Client: Which surface does this nanobody cover? The target is a translation initiation factor from the Terrabacteria group.

Target sequence: MKRSRWTDRRVVYSTDPEPEPPCPTCGQRPCVCQASSPPPSEQTVRIGIERKHRRGKTVTVISGLRLPVAELRQLGKSLRRLCGAGGTVKKGVIEVQGDHRERIAQTLRERGYRVKVIQS

Starting nanobody: QVQLVESGGGLVQSGDSLRLSCTASGRSIYLFSMGWYRQAPGKRRELVADISYSDSTDYADSVKGRFTISRDNTKDTVYLQMNSLKPEDTAVYYCNANNFLREENYWGKGTQVTVSS

Co-folded model of the target and the binder:
């Protein structure tokens, strides 16, 4: 793989620590530039439902949040409490059991996010 | 856009195994739900198995215990391991990729599976 304009290199499948240079912008190892959040108004969040398994379970799925993992988990807990439902956070996606699209969309819009609600 | 290419079909005998592969190109399938459907002559296309973006799986009753769906997102590939094949499994098998949050749905061209007695 070619390292294009960036000086970082990635070492995988090694027991050694990854030998990444410090980020030229933030100076950290590893880089935390992508860990910092853009403002909510610059984030487009998509909210839809997915039925898991044939038992017809409905799960509200929230994607497009560009937040550090800790903040994403805190938001997930807040949304689960708001909806009185279980759920999880994985692969950068928040899941809340049940169909809570309207309530979650309202809450995220109040926090300044751009929200698209998927009706199907 | 996403192109899906199925492979691994063929002619086998009852009781045999086959492994189907479906490789996506154009974009990563990381947040896609993937599925296998089949269509026998004179019948409607039916779901065989699917695997969600979060790796949750579901199967048609007729294939449970015999077929296994899996995915490898690093290769943008979904698999269908088909064991204990029966003549009634004969069909064209189609790969499907769906990202419902972006309202995207793609189909492969299909691969023929024929199981003789």
């Amino acid at each position: 793989m070619k390292r294009s304009r960036w000086t970082d290199r990635r070492v995988v499948y090694s027991t050694d620590p990854e030998p990444e240079p410090p980020c030229p912008t933030c100076g950290q190892r590893p880089c935390v530039c992508q860990a910092s959040s853009p403002p909510p108004s610059e984030q487009t969040v998509r909210i839809g439902i997915e039925r898991k398994h044939r038992r017809g379970k409905t799960v509200t799925v929230i994607s497009g949040l560009r937040l550090p993992v800790a903040e994403l988990r805190q938001l997930g807990k807040s949304l689960r409490r708001l909806c009185g439902a279980g759920g999880t956070v994985k692969k950068g996606v928040i899941e809340v059991q049940g169909d809570h699209r309207e309530r979650i969309a309202q809450t995220l819009r109040e926090r300044g996010y751009r929200v698209k609600v998927i009706q199907s | 856009q996403v192109q899906l290419v199925e492979s691994g079909g063929g002619l086998v005998q009852s009781g045999d195994s086959l492994r189907l592969s479906c490789t996506a190109s154009g974009r990563s399938i990381y947040l896609f739900s993937m599925g296998w459907y089949r269509q026998a002559p004179g019948k409607r296309r039916e779901l065989v198995a699917d695997i969600s973006y979060s790796d949750s799986t579901d199967y048609a009753d007729s294939v449970k215990g015999r077929f296994t769906i899996s995915r490898d997102n690093t290769k943008d590939t979904v698999y269908l391991q088909m064991n204990s094949l029966k003549p009634e499994d004969t069909a064209v098998y189609y790969c499907n990729a769906n990202n419902f949050l972006r309202e995207e749905n793609y189909w492969g061209k299909g691969t023929q599976v024929t199981v003789s007695s």

Consultant: It covers a face of strands and adjoining loops, where the target's R46, K52, R54, K90 and K91 mix with acidic and nonpolar side chains. Numbering runs sequentially along each chain, without an antibody scheme. All structures and binding outcomes here are computed, not measured.

Client: Each round mutates the nanobody's running best. What does D58N do in CDR2?

Consultant: It is expected to reduce affinity. D58 rests against the target's H53 and holds its R54 through a salt bridge and a backbone hydrogen bond. Asparagine keeps the shape but loses the charge, which may be why no reliable pose emerges.

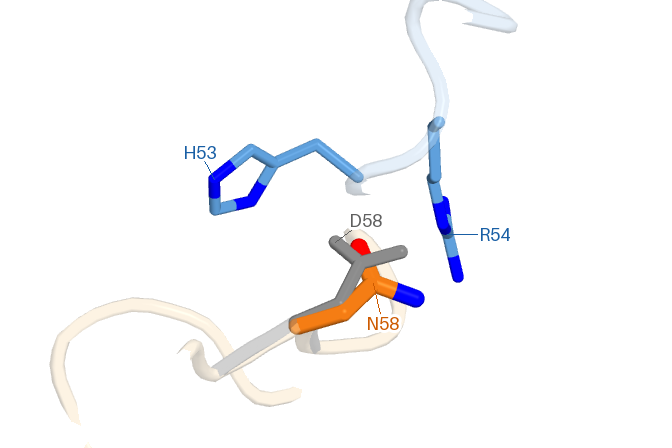
D58N near H53 and R54, with the old side chain gray, the new one orange and target residues blue. Dashes in these pictures mark polar contacts in a single prediction; the text goes by what most predictions agree on, which may be fewer bonds.

Client: What about S54G, also in CDR2?

Consultant: Predicted affinity drops sharply. S54 hydrogen-bonds to the target's K52 and touches its K90. Glycine has no side chain for either job and probably loosens the loop, and the docking becomes uncertain.

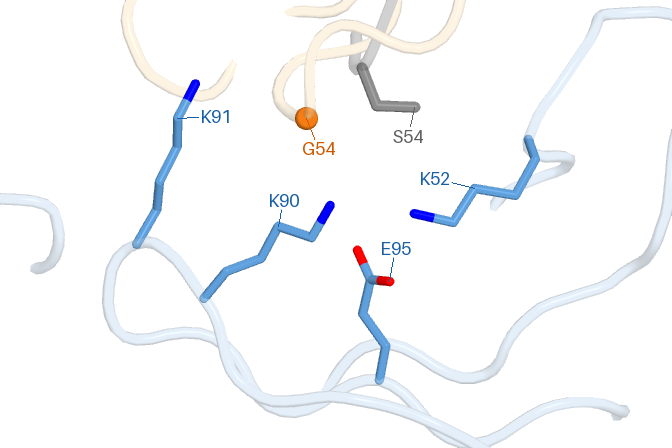
S54G with the target's K52, K90, K91 and E95.

Client: And L31V in CDR1?

Consultant: This too is expected to reduce affinity greatly. L31 only grazes the target's V93, so lost contact hardly explains why the variant has no dependable pose. A shorter, beta-branched residue may suit the loop poorly.

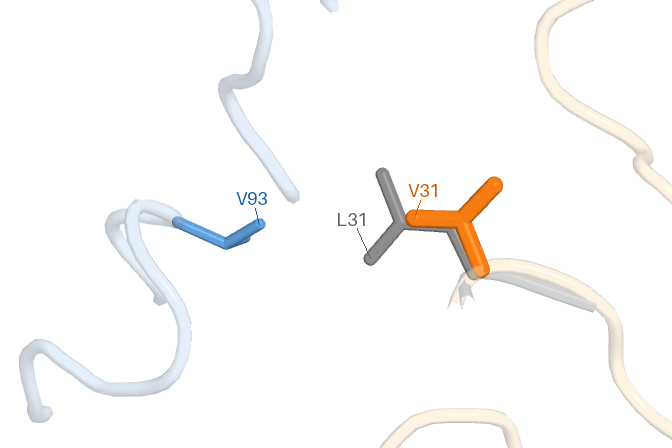
L31V beside the target's V93.

Client: How does L31M+F100I+L101T fare, spanning CDR1 and CDR3?

Consultant: The trio is expected to enhance affinity and becomes the running best. L101 made nonpolar contact with the target's R46, I47, G48 and V61. In the shifted pose, T101 still touches R46 and V61 but adds a backbone hydrogen bond to R46 and a hydrogen bond to S63, a natural partner for a small polar residue. I100 keeps I49 and E50 from the wider patch that F100 covered, and M31 reaches the target's K91.

The binder's E103 also gains a salt bridge with R46, while its D55 loses one with K91. No single mutation can take the credit.

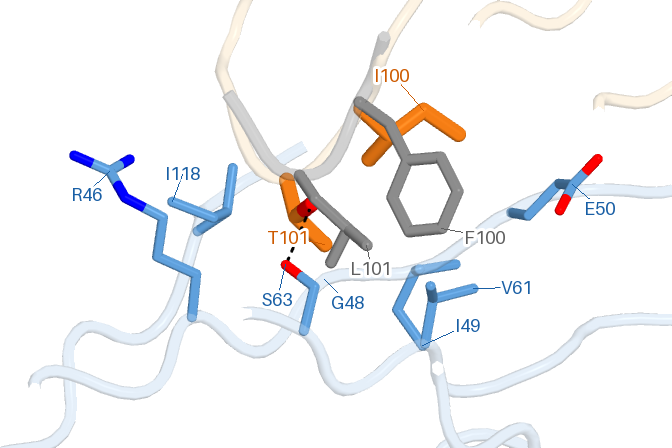
L101T and F100I with the target's R46, G48, I49, E50, V61 and S63.

Client: Next is E103Y, in CDR3.

Consultant: A large reduction in affinity is expected. E103 pairs with the target's R46 and K116 while lying against its I118. Tyrosine cannot form those salt bridges, a likely reason the complex is no longer modelled convincingly.

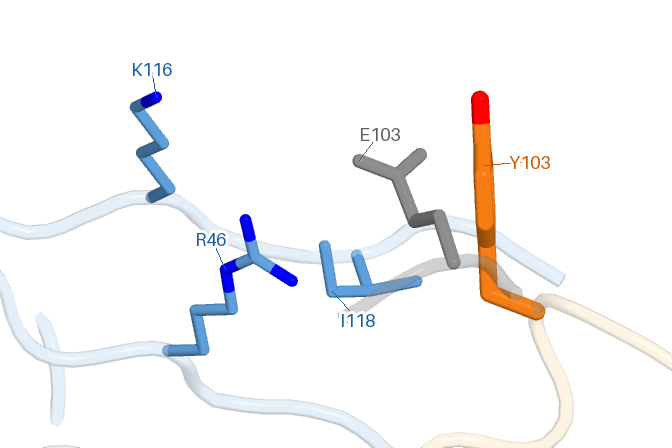
E103Y with the target's R46, K116 and I118.

Client: What happens with Y30F+I100V+E103D?

Consultant: Affinity is expected to stay about level, so the running best stands. In CDR1, F30 keeps the target's K91 but gives up P22. V100 adds G48 and V61 to its contacts, and D103 retains I118 without either salt bridge. The binder's framework D61 gains a salt bridge with the target's R54, so gains may be offsetting losses.

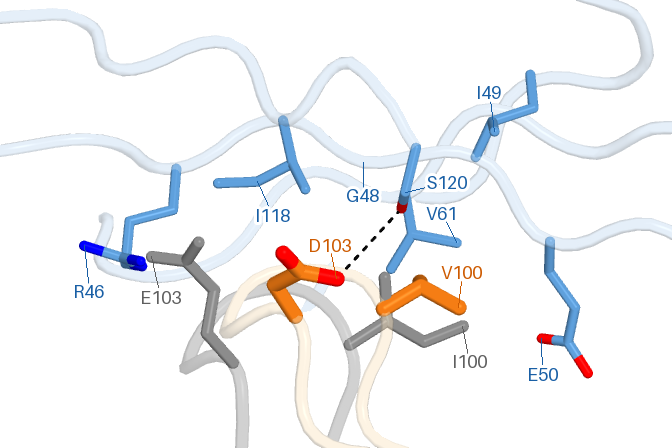
I100V and E103D with the target's R46, G48, I49, E50, V61 and I118.

Client: And R27V, in CDR1?

Consultant: No real change in affinity is expected, and it is not carried forward. Neither residue keeps steady contact with the target, which may explain the tolerance, although the pose moves and I100 leaves the target's I49 and E50.

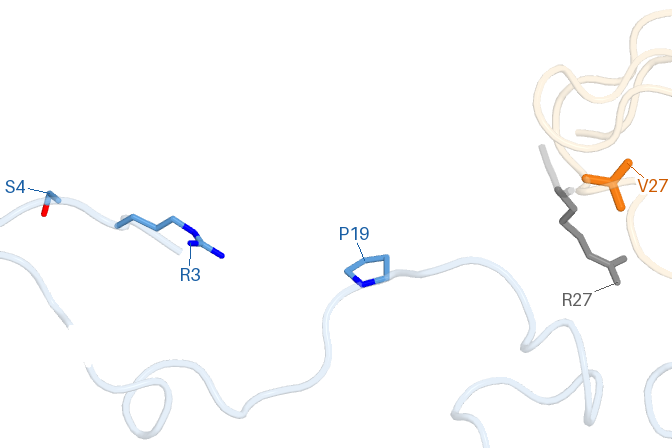
R27V with the target's R3, S4 and P19.

Client: What does S52L+Y53L+S54A do to CDR2?

Consultant: It is expected to reduce affinity severely. Y53 lies against the target's K91, V93 and E95, hydrogen-bonding to E95 and, through backbone, to K91. S54 touches K90, and S52 brushes E50. The mutations strip three hydroxyls and an aromatic ring from a polar site, and no credible pose remains. Losing Y53 is a plausible cause, but it is not isolated.

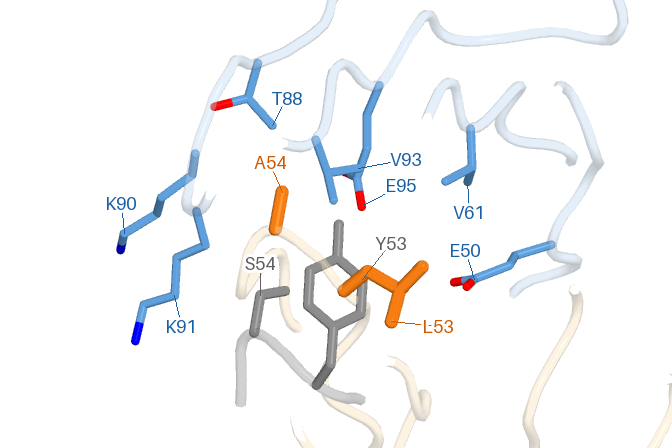
Y53L and S54A with the target's K90, K91, V93 and E95.

Client: How about S33A, in CDR1?

Consultant: Expect a steep reduction in affinity. S33 makes only glancing contact with the target's E50, yet with alanine the placement becomes unreliable. The hydroxyl might support the binder's own structure, but the contacts do not explain it.

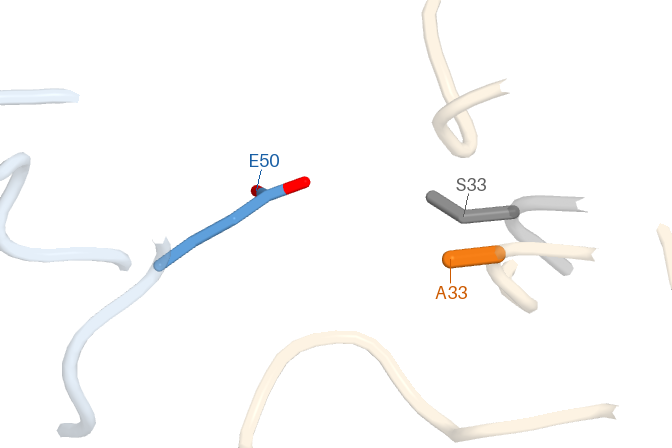
S33A beside the target's E50.

Client: And T57L, in CDR2?

Consultant: This mutation is expected to enhance affinity, and it joins the running best. Neither residue touches the target steadily in this pose. The only new encounter brings the binder's D50 near the target's E50, two like charges, so the contacts leave the gain unexplained.

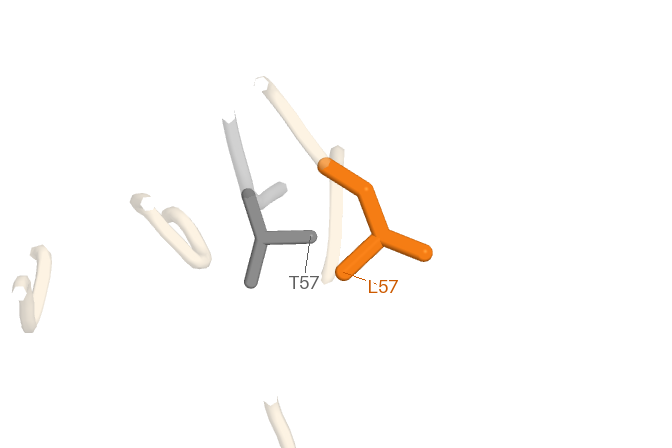
T57L, with no target residue close enough to be drawn.

Client: What comes of M31D+E103D+E104Q?

Consultant: Predicted affinity falls a long way. M31 had rested against the target's K91, and E103 had bridged R46 and K116, while CDR3's E104 had no steady partner. Aspartate shortens both contacting side chains, but without a trustworthy pose the blame cannot be divided.

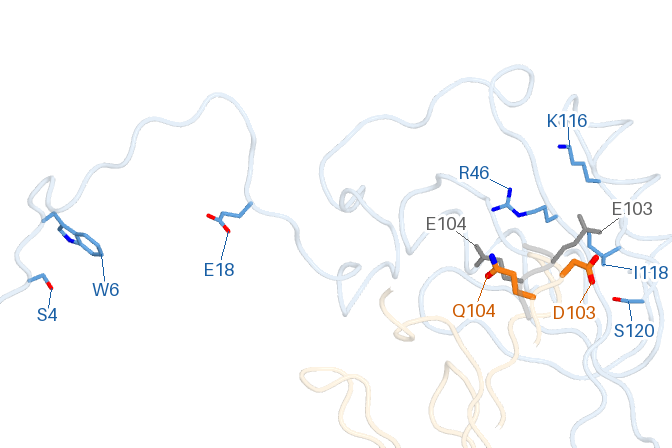
E103D and E104Q with the target's R46, K116 and I118.

Client: And E103D alone?

Consultant: By itself it is expected to reduce affinity greatly, and the docking is again unresolved. Aspartate keeps the charge but is one methylene shorter, probably too short to span the target's R46 and K116. The level result in round 6 may have depended on the accompanying mutations or the earlier background.

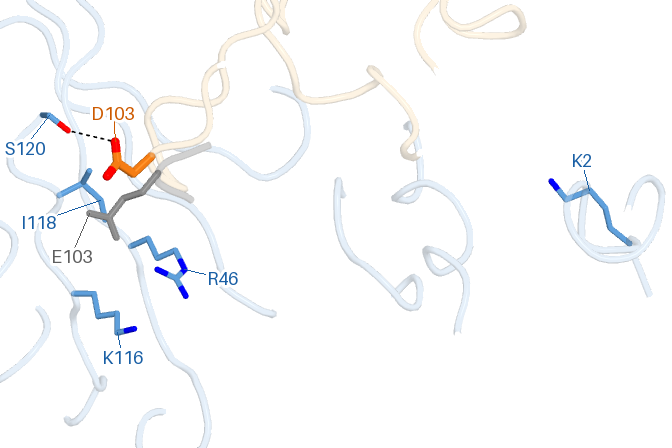
E103D with the target's R46, K116 and I118.

Client: What about Y30R+S56D+Y106M, one in each CDR?

Consultant: A heavy loss of affinity is predicted. Y30 sits against the target's P21, P22 and K91, whereas S56 only skims K52 and Y106 has no steady contact. Arginine would swap a ring suited to prolines for a positive charge beside a lysine. That is only a suspicion, with three changes and no settled pose.

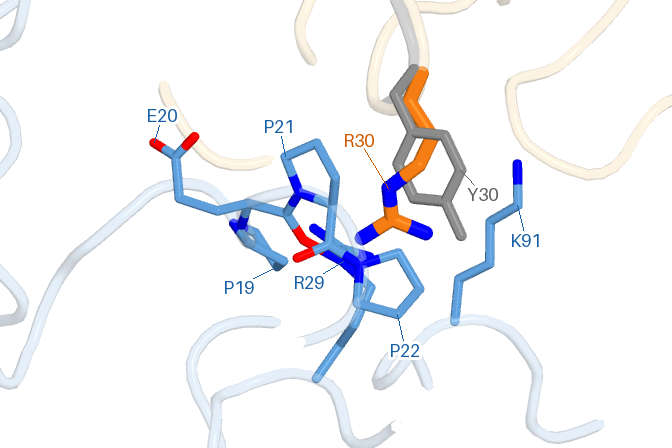
Y30R with the target's P21, P22, R29 and K91.

Client: How does R102W fare in CDR3?

Consultant: It is expected to enhance affinity and is carried forward. R102 placed a positive charge near the target's R46, whereas W102 lies against that arginine. This likely relieves repulsion and supplies an aromatic face, a good partner for a cation. The pose shifts, and the binder's Y30 gains a backbone hydrogen bond to the target's K91.

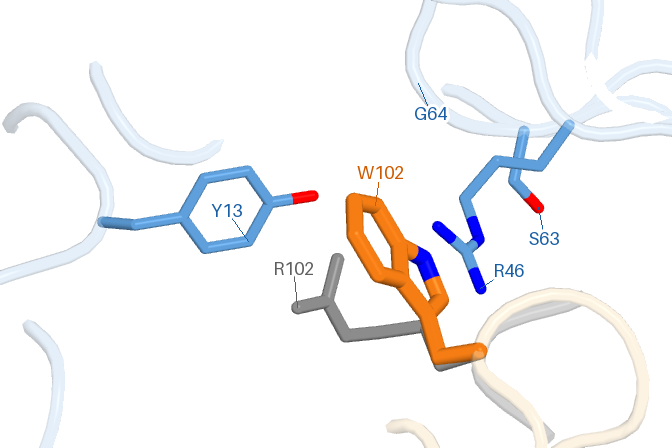
R102W with the target's R46, S63 and G64.

Client: And I100F, restoring the starting residue?

Consultant: The reversal is expected to reduce affinity substantially. I100 contacts the target's G48, I49 and E50, and F100 keeps all three and adds V61 as the pose moves. More contact is therefore no guarantee. The bulkier ring may seat the remodelled CDR3 less well.

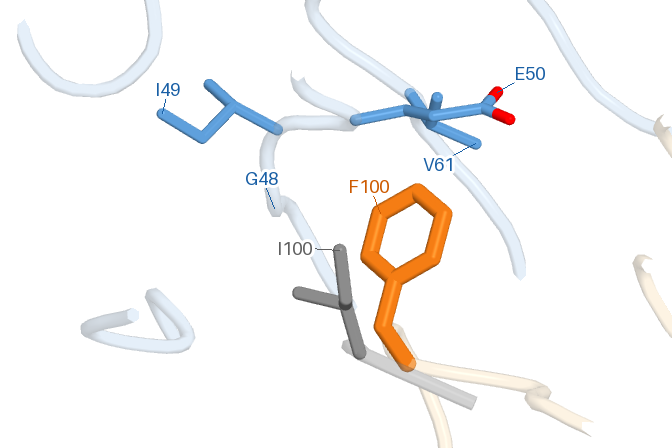
I100F with the target's G48, I49, E50 and V61.

Client: What does D55P do in CDR2?

Consultant: Modelled affinity declines steeply, and the binder cannot be placed with confidence. D55 has no steady target contact by now, so the cause may be proline constraining the backbone close to Y53 and S54.

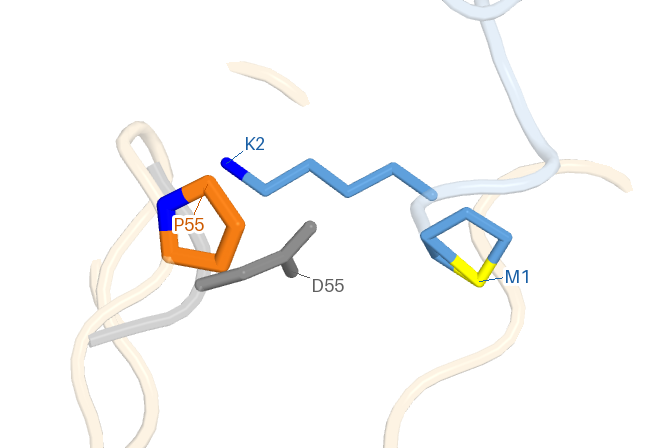
D55P with the target's M1 and K2.

Client: What about E103D now that W102 is present?

Consultant: Again it is expected to reduce affinity greatly. D103 loses both salt bridges and the contact with the target's I118. As the pose shifts, I100 leaves I49 and E50, and the binder's R27 nears the target's like-charged R29. This supports the inference that reach matters at 103.

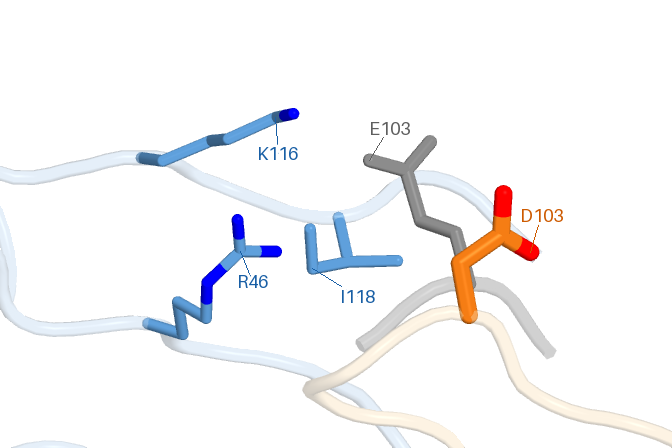
E103D beside the target's R46, K116 and I118.

Client: And S28P+D58N+E103D?

Consultant: The combination is expected to reduce affinity by a wide margin, leaving no believable pose. CDR1's S28 has no steady contact, D58 touches the target's H53, and E103 holds R46 and K116. Both D58N and E103D were unfavorable alone, so the proline's effect is unknown.

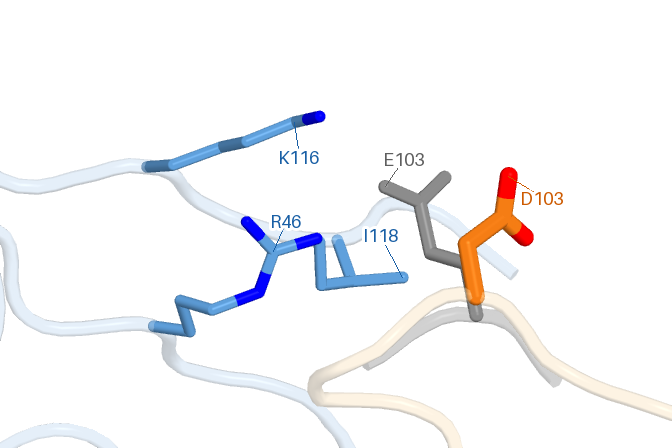
E103D, from the triple mutant, with the target's R46, K116 and I118.

Client: Which design comes out best overall?

Consultant: The one from round 14, carrying L31M+T57L+F100I+L101T+R102W. Its interface is modelled confidently, and its predicted affinity is far above that of the start.

Final nanobody: QVQLVESGGGLVQSGDSLRLSCTASGRSIYMFSMGWYRQAPGKRRELVADISYSDSLDYADSVKGRFTISRDNTKDTVYLQMNSLKPEDTAVYYCNANNITWEENYWGKGTQVTVSS

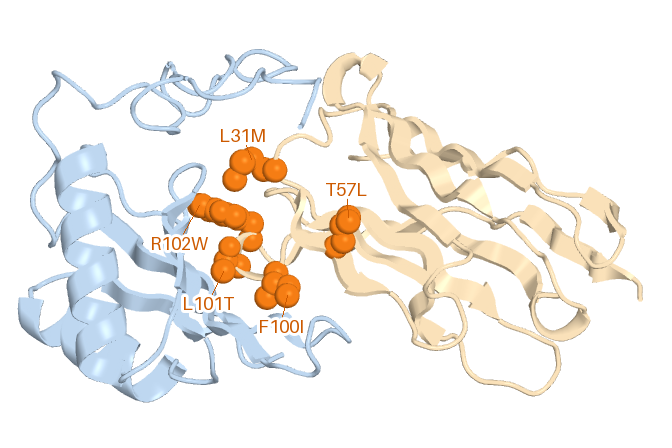
The whole final complex, target pale blue and binder pale orange, with side chains that differ from the start as orange spheres.

Client: So what does this target want from a binder?

Consultant: The predictions favor a CDR3 built around the target's R46. That means a compact aliphatic residue at 100 over G48 to E50, threonine at 101 hydrogen-bonding to S63, tryptophan at 102 against R46, and glutamate at 103 reaching both R46 and K116. Around the target's K91, they favor an aromatic at 30, a long nonpolar residue at 31 and tyrosine at 53, which also bonds to E95. The evidence for 30, 53 and 101 comes only from combined mutations.

They also favor keeping the binder's S33, S54 and D58, and adding L57 for reasons that remain unclear. They argue against positive charge beside R46, a shortened or uncharged residue at 103, phenylalanine at 100 in the final loop, valine at 31, glycine at 54 and proline at 55.